# Shaping a minibinder against SsrA-binding protein

The target was the SsrA-binding protein of Candidatus Nardonella dryophthoridicola, from a family that works with tmRNA to rescue stalled bacterial ribosomes. The binding site spanned strands, loops and a short helix, where hydrophobic side chains lay among numerous lysines.

Target sequence: MNKLYSKLIKNKNILYNYSIKYKIECGIVLKPWEVKSFVSGNINIKNSYIVVINKEIFLRNSIFNPINNNFLFVKNDDLTRDRKLLLRKNEIFKIYNDIKISNMVGIILSIYFKNKFIKVNLGISKGKKKVDIRNKIKERDWNIKKNRIYKSNKID

Starting design, an 86-residue minibinder: DDDDDEAAAAALEAEIDELERQINALVGGMAFYVEKEEGGGYVYYYDENDPDDDSPIRKRFDPETAEEIASLLEAYVLALIALYEQ

Structure prediction before any mutation:
């Protein structure tokens, strides 16, 4: 992967629950105060997902927290508003078919500043696997415990 | 030292304010994305006179103006990153 990102926020541990069929890079519609929230790292994309409304693609349940004096003018509902994603027409058609017809799930992998704009990397997946979820939770808990032991035993 | 850091932050804030002004003067709102294509580009922005509208305006500009807006937006975001990134 080319490391030309000036600001990158990843959706941590998302691949633990999903097998990504394909990825698409797209733009995102942000208000001026939301841009400031992004560059300061005051966003939460952990539980966000893709919805299709009237053949447009939106990022739902992303949280942008206002910074500085912006919190005086931002309504609570605006923190989690649906945010439109900017894609080419052929990409919208493909995602629409996969989500609405093939019952696939769209998730956000990362949001970053690249090539002059704030962009989003989307992952399209067939959904979570019930068996894999239980096993992955056990492995995650074990890995967290191992990492804490490793850190407490001092560093390589 | 502390005085130099305060002057640098003030300079970045002044640059950010000036970039916002220049973008608004060209677009009629605060742009956040430019979609380039042959023969011009589409700029996405919010109307400064209707700040509660969640639907951005999409407006076509000629190639030179679209590139100028894109360059100003890049400078604006980079200045914000410099001001807030640690």
């Amino acid at each position: 992967m080319n490391k030309l990102y000036s600001k990158l926020i990843k959706n941590k541990n998302i691949l633990y629950n999903y097998s990504i069929k394909y990825k698409i890079e797209c733009g995102i519609v942000l208000k001026p105060w939301e841009v400031k929230s992004f560059v300061s790292g005051n966003i939460n994309i952990k539980n966000s997902y893709i919805v299709v409304i009237n053949k447009e693609i939106f990022l739902r349940n992303s949280i942008f927290n206002p910074i500085n004096n912006n919190f005086l003018f931002v309504k609570n509902d605006d923190l989690t508003r649906d945010r439109k994603l900017l894609l080419r027409k052929n990409e919208i058609f493909k995602i629409y078919n996969d989500i609405k017809i093939s019952n696939m799930v769209g998730i956000i992998l990362s949001i970053y500043f690249k090539n002059k704009f704030i962009k989003v990397n989307l992952g399209i997946s067939k959904g979570k696997k019930k068996v894999d979820i239980r096993n992955k939770i056990k492995e995650r808990d074990w890995n967290i415990k191992k990492n804490r032991i490793y850190k407490s035993n001092k560093i390589d | 030292d502390d005085d130099d850091d305060e002057a640098a932050a003030a300079a970045l804030e002044a640059e950010i304010d000036e970039l916002e002004r220049q973008i608004n003067a060209l677009v009629g709102g605060m742009a956040f994305y430019v979609e380039k294509e042959e023969g011009g580009g589409y700029v996405y922005y919010y109307d400064e006179n209707d700040p509660d509208d969640d639907s951005p305006i999409r407006k076509r500009f000629d190639p030179e103006t679209a590139e100028e807006i894109a360059s100003l937006l890049e400078a604006y975001v980079l200045a914000l990153i410099a001001l807030y990134e640690q």

All structures and changes in binding described here were computed from modelled interfaces, and none was measured. Each round was compared with the reference, meaning the best design up to that point.

## The binder's strands, loops and second helix

Round 1 combined M30P/L80I and scored below the reference, the starting design. In a binder loop, proline still packed on target P32, as methionine had. In the second helix, isoleucine kept leucine's contacts with target K36 and V39. Elsewhere, binder Y46 lost contact with target L30. Proline restricts the backbone and isoleucine suits helices less well than leucine, so either could have been responsible.

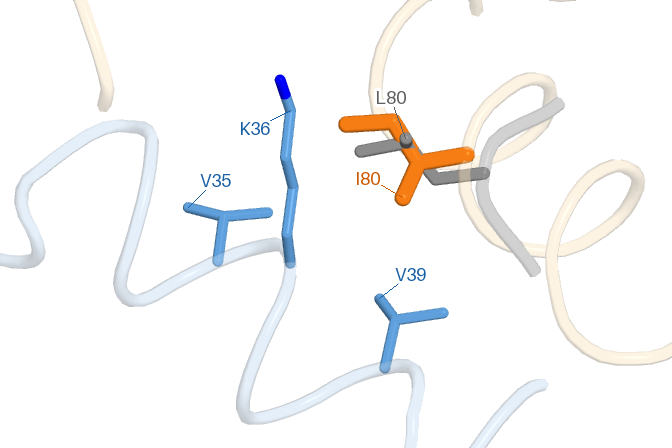
Binder L80I beside target V35, K36 and V39, with the old side chain gray, the new one orange and target residues blue, as in all close-ups. The close-ups each come from a single predicted structure, whose polar contacts are dashed; the description keeps to bonds found in a majority of the models.

In round 2, Y33L/E74M was predicted to be severely damaging. Binder Y33, on the first strand, had lain against target G27, L86 and F117, while E74, on the second helix, had packed on target K116. The variant could not be placed on the target with confidence, so its contacts were unknown. Losing a broad aromatic ring or an acid near a lysine could each explain the result.

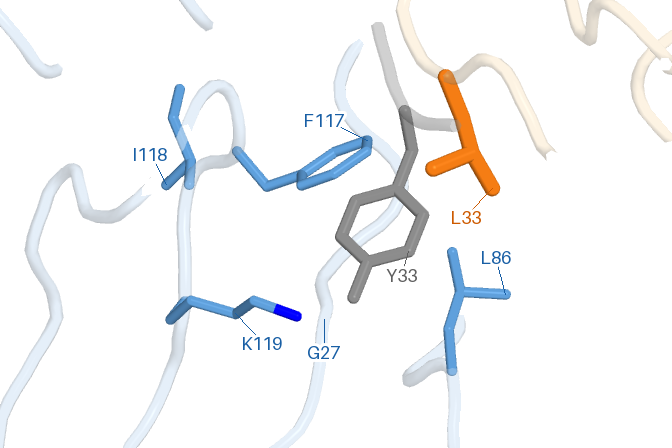
Binder Y33L with target G27, L86, F117, I118 and K119.

The predicted effect of F32D/D54N in round 3 was positive. On the first strand, phenylalanine had packed on target V29; aspartate kept that contact and added packing and a backbone hydrogen bond with target L30. In a loop, binder D54 had formed a salt bridge with target K31 but sat near the like-charged target D78. Asparagine removed that clash of charges, hydrogen-bonded to K31 and packed on target R81. Binder Y46 also gained a hydrogen bond to the backbone of target V29. Better polar pairing probably helped, though the credit could not be divided. Both substitutions entered the reference.

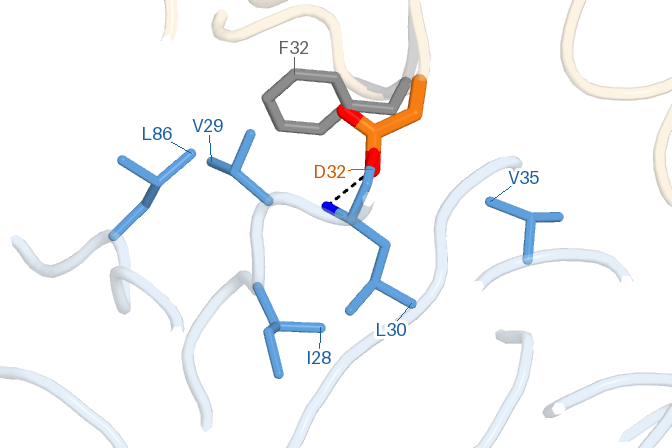
Binder F32D with target I28, V29, L30, V35 and L86.

Round 4 introduced S71D/L80V into the second helix, a pair computed to be unfavorable. Binder S71 had only grazed target K116, whereas aspartate formed a salt bridge with it, and valine still touched target K36 and V39. However, binder N54 lost its contacts with target K31 and R81, and binder D52 lost a salt bridge with target K75. These losses, or the modest helix propensity of both new residues, may have outweighed the added ion pair.

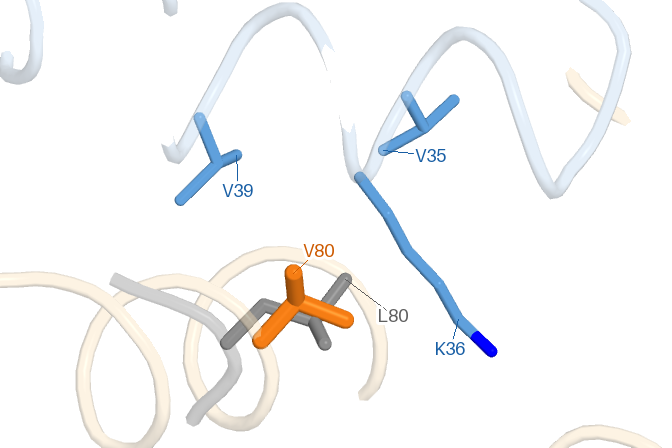
Binder L80V with target V35, K36 and V39.

E13Q/Y84D, in round 5, was predicted to be advantageous. Position 13, in the binder's first helix, made no persistent target contact as either residue. Near the end of the second helix, tyrosine had packed on target V39, S40 and I67. Aspartate kept the first two contacts and formed a salt bridge with target K7. An acid suited this basic neighborhood, making position 84 the likelier contributor, although it was not isolated. The pair was carried forward.

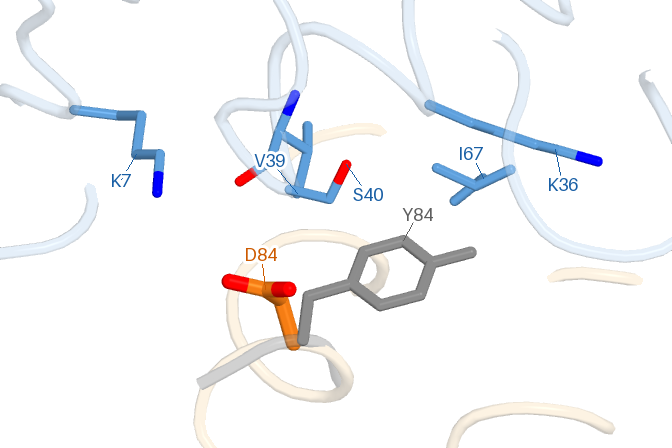
Binder Y84D with target K7, K36, V39, S40 and I67.

## The target's short helix and aromatic patch

With E20G/L80M, round 6 scored far below the reference. Glycine in the binder's first helix gave up the salt bridge from E20 to target K36. Methionine retained leucine's contacts with target K36 and V39 and also reached V35. Meanwhile, binder D32 lost its packing on target V29 and its hydrogen bond to the L30 backbone. Glycine may have loosened the helix, or the longer methionine may have shifted the binder.

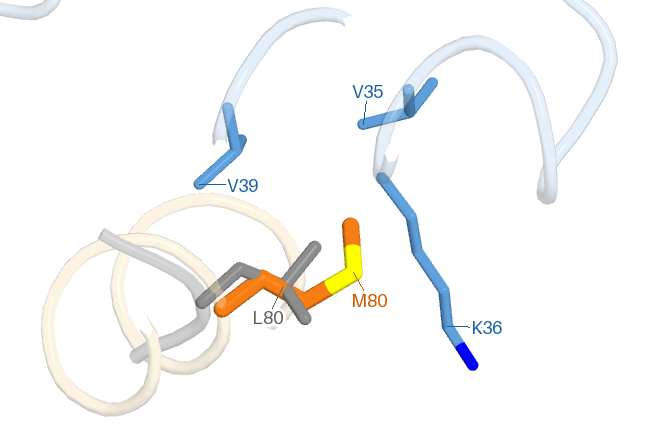
Binder L80M with target V35, K36 and V39.

The round 7 pair, V34A/E35A on the first strand, was expected to hurt binding greatly. Binder V34 had packed on target F117, which alanine scarcely reached. At position 35, alanine packed on target L86, which glutamate had only brushed. Nearby, binder Y33 lost contact with target G27, and binder D32 with target V29. Valine favors strands and offers more hydrophobic surface than alanine, so its removal was a plausible, though unproven, cause.

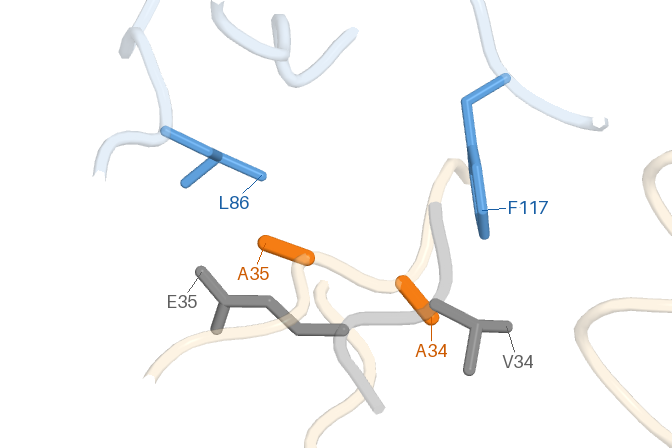
Binder V34A and E35A with target L86 and F117.

Round 8 made the single substitution V77I, which was predicted to be tolerated. Both side chains packed from the second helix onto target F113, and the extra carbon brought no evident benefit. The reference kept valine.

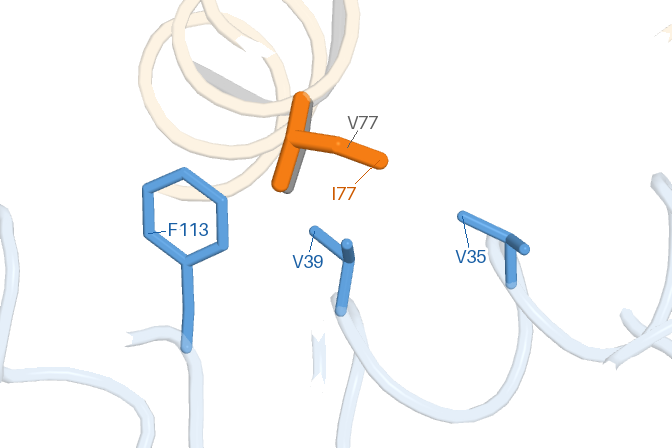
Binder V77I with target V35, V39 and F113.

## The surface around target V29 to P32

For M30P alone, in round 9, the predicted effect was strongly negative. Proline still packed on target P32, but binder D32 lost its contact with target V29 and its hydrogen bond to the L30 backbone. The rigid ring probably altered how the loop led into the first strand. This suggested that proline had also contributed to the decline in round 1.

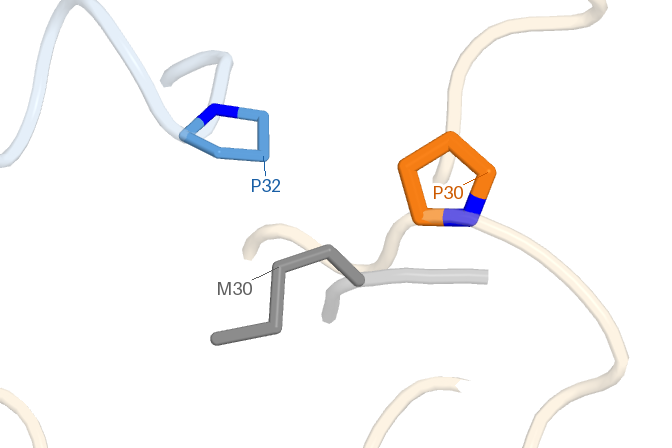
Binder M30P beside target P32.

M30F scored below the reference in round 10. Phenylalanine packed on target P32 just as methionine had, so the contacts did not explain the drop. A flexible side chain may simply have fitted better than a flat ring.

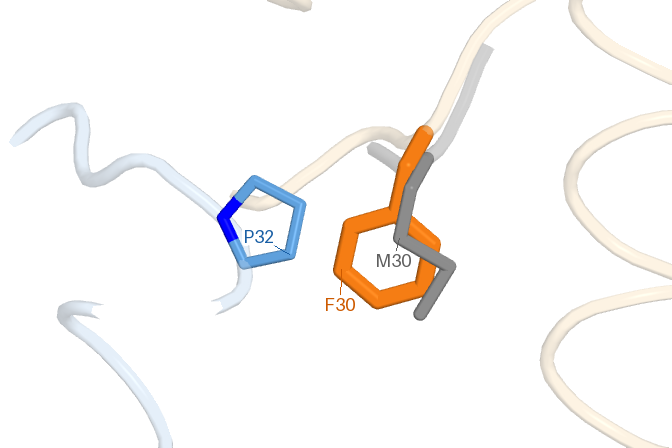
Binder M30F beside target P32.

Round 11 joined two loop substitutions, M30A/P51R, and was computed to be highly unfavorable. Alanine no longer held target P32. The backbone of binder P51 had hydrogen-bonded to target K31, whereas arginine made only glancing contact with that lysine and added positive charge near it. Either change could have weakened the modelled interface.

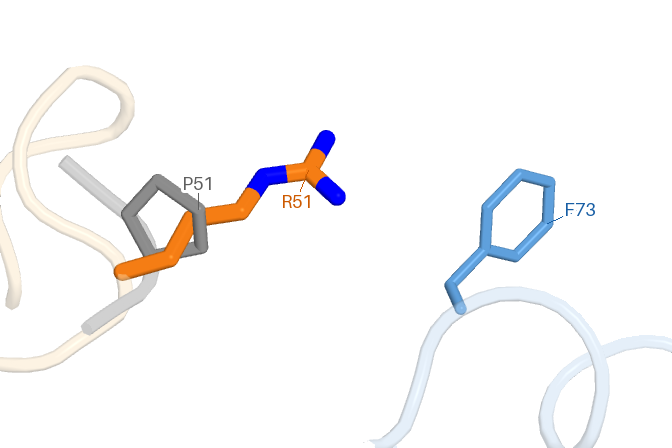
Binder P51R with target F73.

In round 12, Y46E/L80I was predicted to be very damaging. Binder Y46, in a loop, had packed on target V29, L30, K31 and R81, with hydrogen bonds to R81 and the V29 backbone. Binder L80 had rested on target K36 and V39. No reliable bound arrangement emerged for the variant. Because L80I had retained one in round 1, albeit in an earlier design, suspicion fell mainly on replacing the ring with a flexible acid.

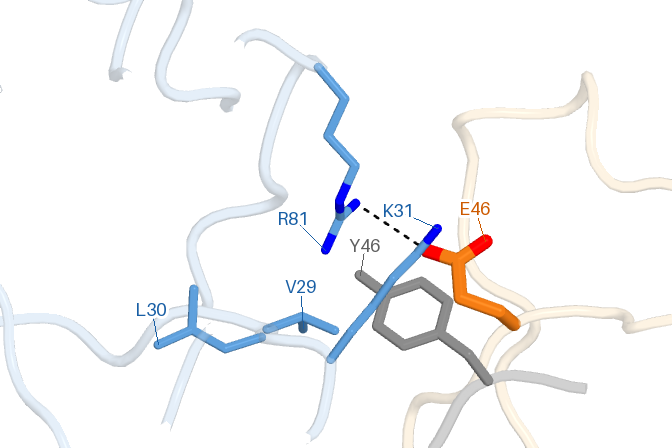
Binder Y46E with target V29, L30, K31 and R81.

D32T, the sole substitution of round 13, was expected to help binding. Threonine preserved aspartate's packing and backbone hydrogen bond with target L30, and exchanged the contact with target V29 for contacts with P32 and V35. Binder L73 also picked up packing on target F117. Threonine offers a hydroxyl for the backbone, a methyl for nonpolar neighbors and a preference for strands, which together probably explained the gain. This design became the reference.

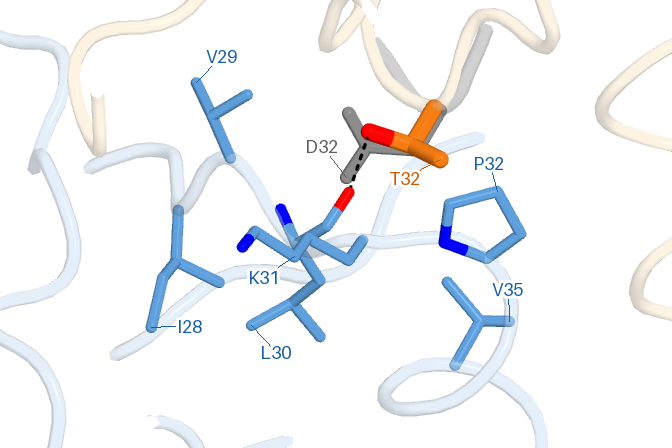
Binder D32T with target I28, V29, L30, K31, P32 and V35.

## Helix and loop contacts across the site

E20Q/S71T scored about level with the reference in round 14 and was not kept. Glutamine lost the salt bridge to target K36, threonine skimmed target K116 as serine had, and binder D52 gained a salt bridge with target K75. Unless these effects cancelled, the bridge from binder E20 mattered little, and its loss alone was unlikely to explain round 6.

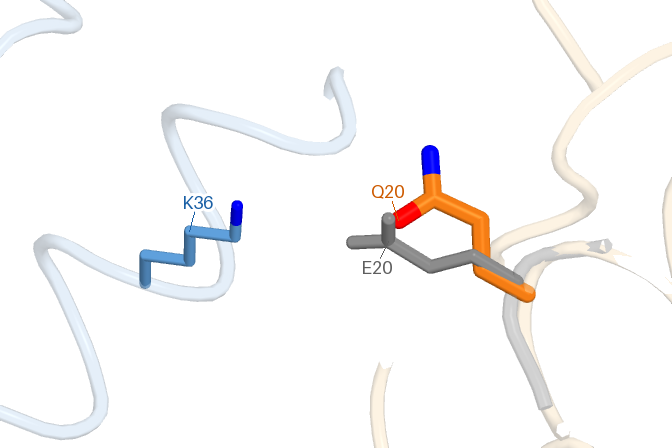
Binder E20Q beside target K36.

The predicted effect of D84V in round 15 was roughly neutral, and aspartate stayed. Valine gave up the salt bridge to target K7 but packed on target V39 and S40, while binder D52 paired with target K75. The gain in round 5 may therefore have owed more to a smaller side chain than to its charge.

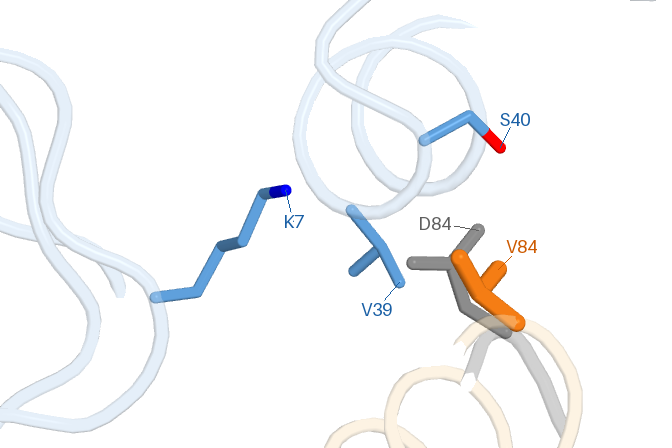
Binder D84V with target K7, V39 and S40.

Round 16 brought L78G, which was predicted to be tolerated but did not replace the reference. Leucine in the second helix had packed on target F113, whereas glycine only brushed F113 and Y5. Binder I81 gained packing on target Y5 and binder D52 paired with target K75, while binder D84 lost its bridge to target K7. The leucine contact appeared dispensable, or else was compensated.

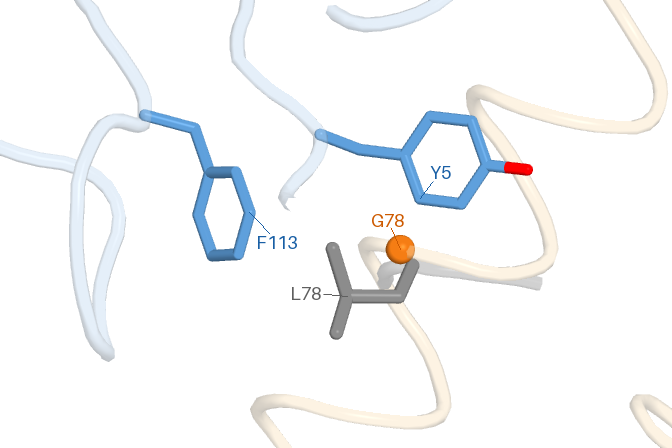
Binder L78G with target Y5 and F113.

Y46H, in round 17, was computed to make little difference and was not adopted. Histidine packed on target V29 and K31 but lacked tyrosine's hydrogen bonds and its packing on target L30 and R81. Binder N54 gained contact with target D82. Taken with round 12, this suggested that a ring at position 46 mattered more than those hydrogen bonds.

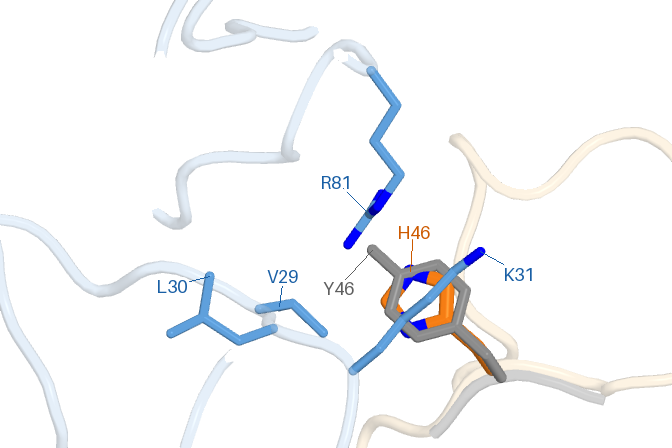
Binder Y46H with target V29, L30, K31 and R81.

## The whole interface

The best design was that of round 13, which differed from the start by E13Q/F32T/D54N/Y84D. It scored far above the starting design, and its interface was predicted with confidence.

Final sequence: DDDDDEAAAAALQAEIDELERQINALVGGMATYVEKEEGGGYVYYYDENDPDDNSPIRKRFDPETAEEIASLLEAYVLALIALDEQ

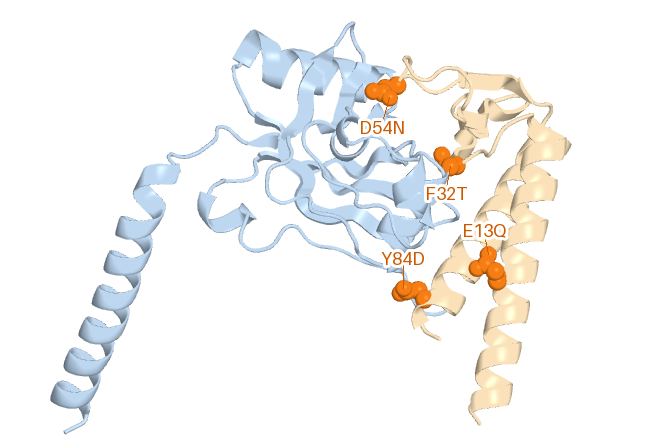
The final complex, with the target pale blue, the binder pale orange and side chains that differ from the start as orange spheres.

The predictions favored a binder fitted closely to target V29 through P32. The clearest preferences were threonine at binder position 32, pairing with the target L30 backbone, and methionine at 30, resting on target P32. Position 46 appeared to need a ring, either tyrosine or histidine. Evidence from paired substitutions also favored neutral asparagine at 54, near target D78, and keeping binder Y33 and V34 against target F117.

Along the second helix, the models favored a compact residue at 84, acidic or nonpolar, and accepted valine or isoleucine at 77 against target F113. Leucine remained the safest choice at 80, against target K36 and V39, although it was never replaced alone. Positions 20 and 78 allowed some latitude, and an added salt bridge did not guarantee a predicted gain. The predictions argued against proline or phenylalanine at 30 and, less directly, against alanine at 30 or 34, leucine at 33, glutamate at 46 and glycine at 20.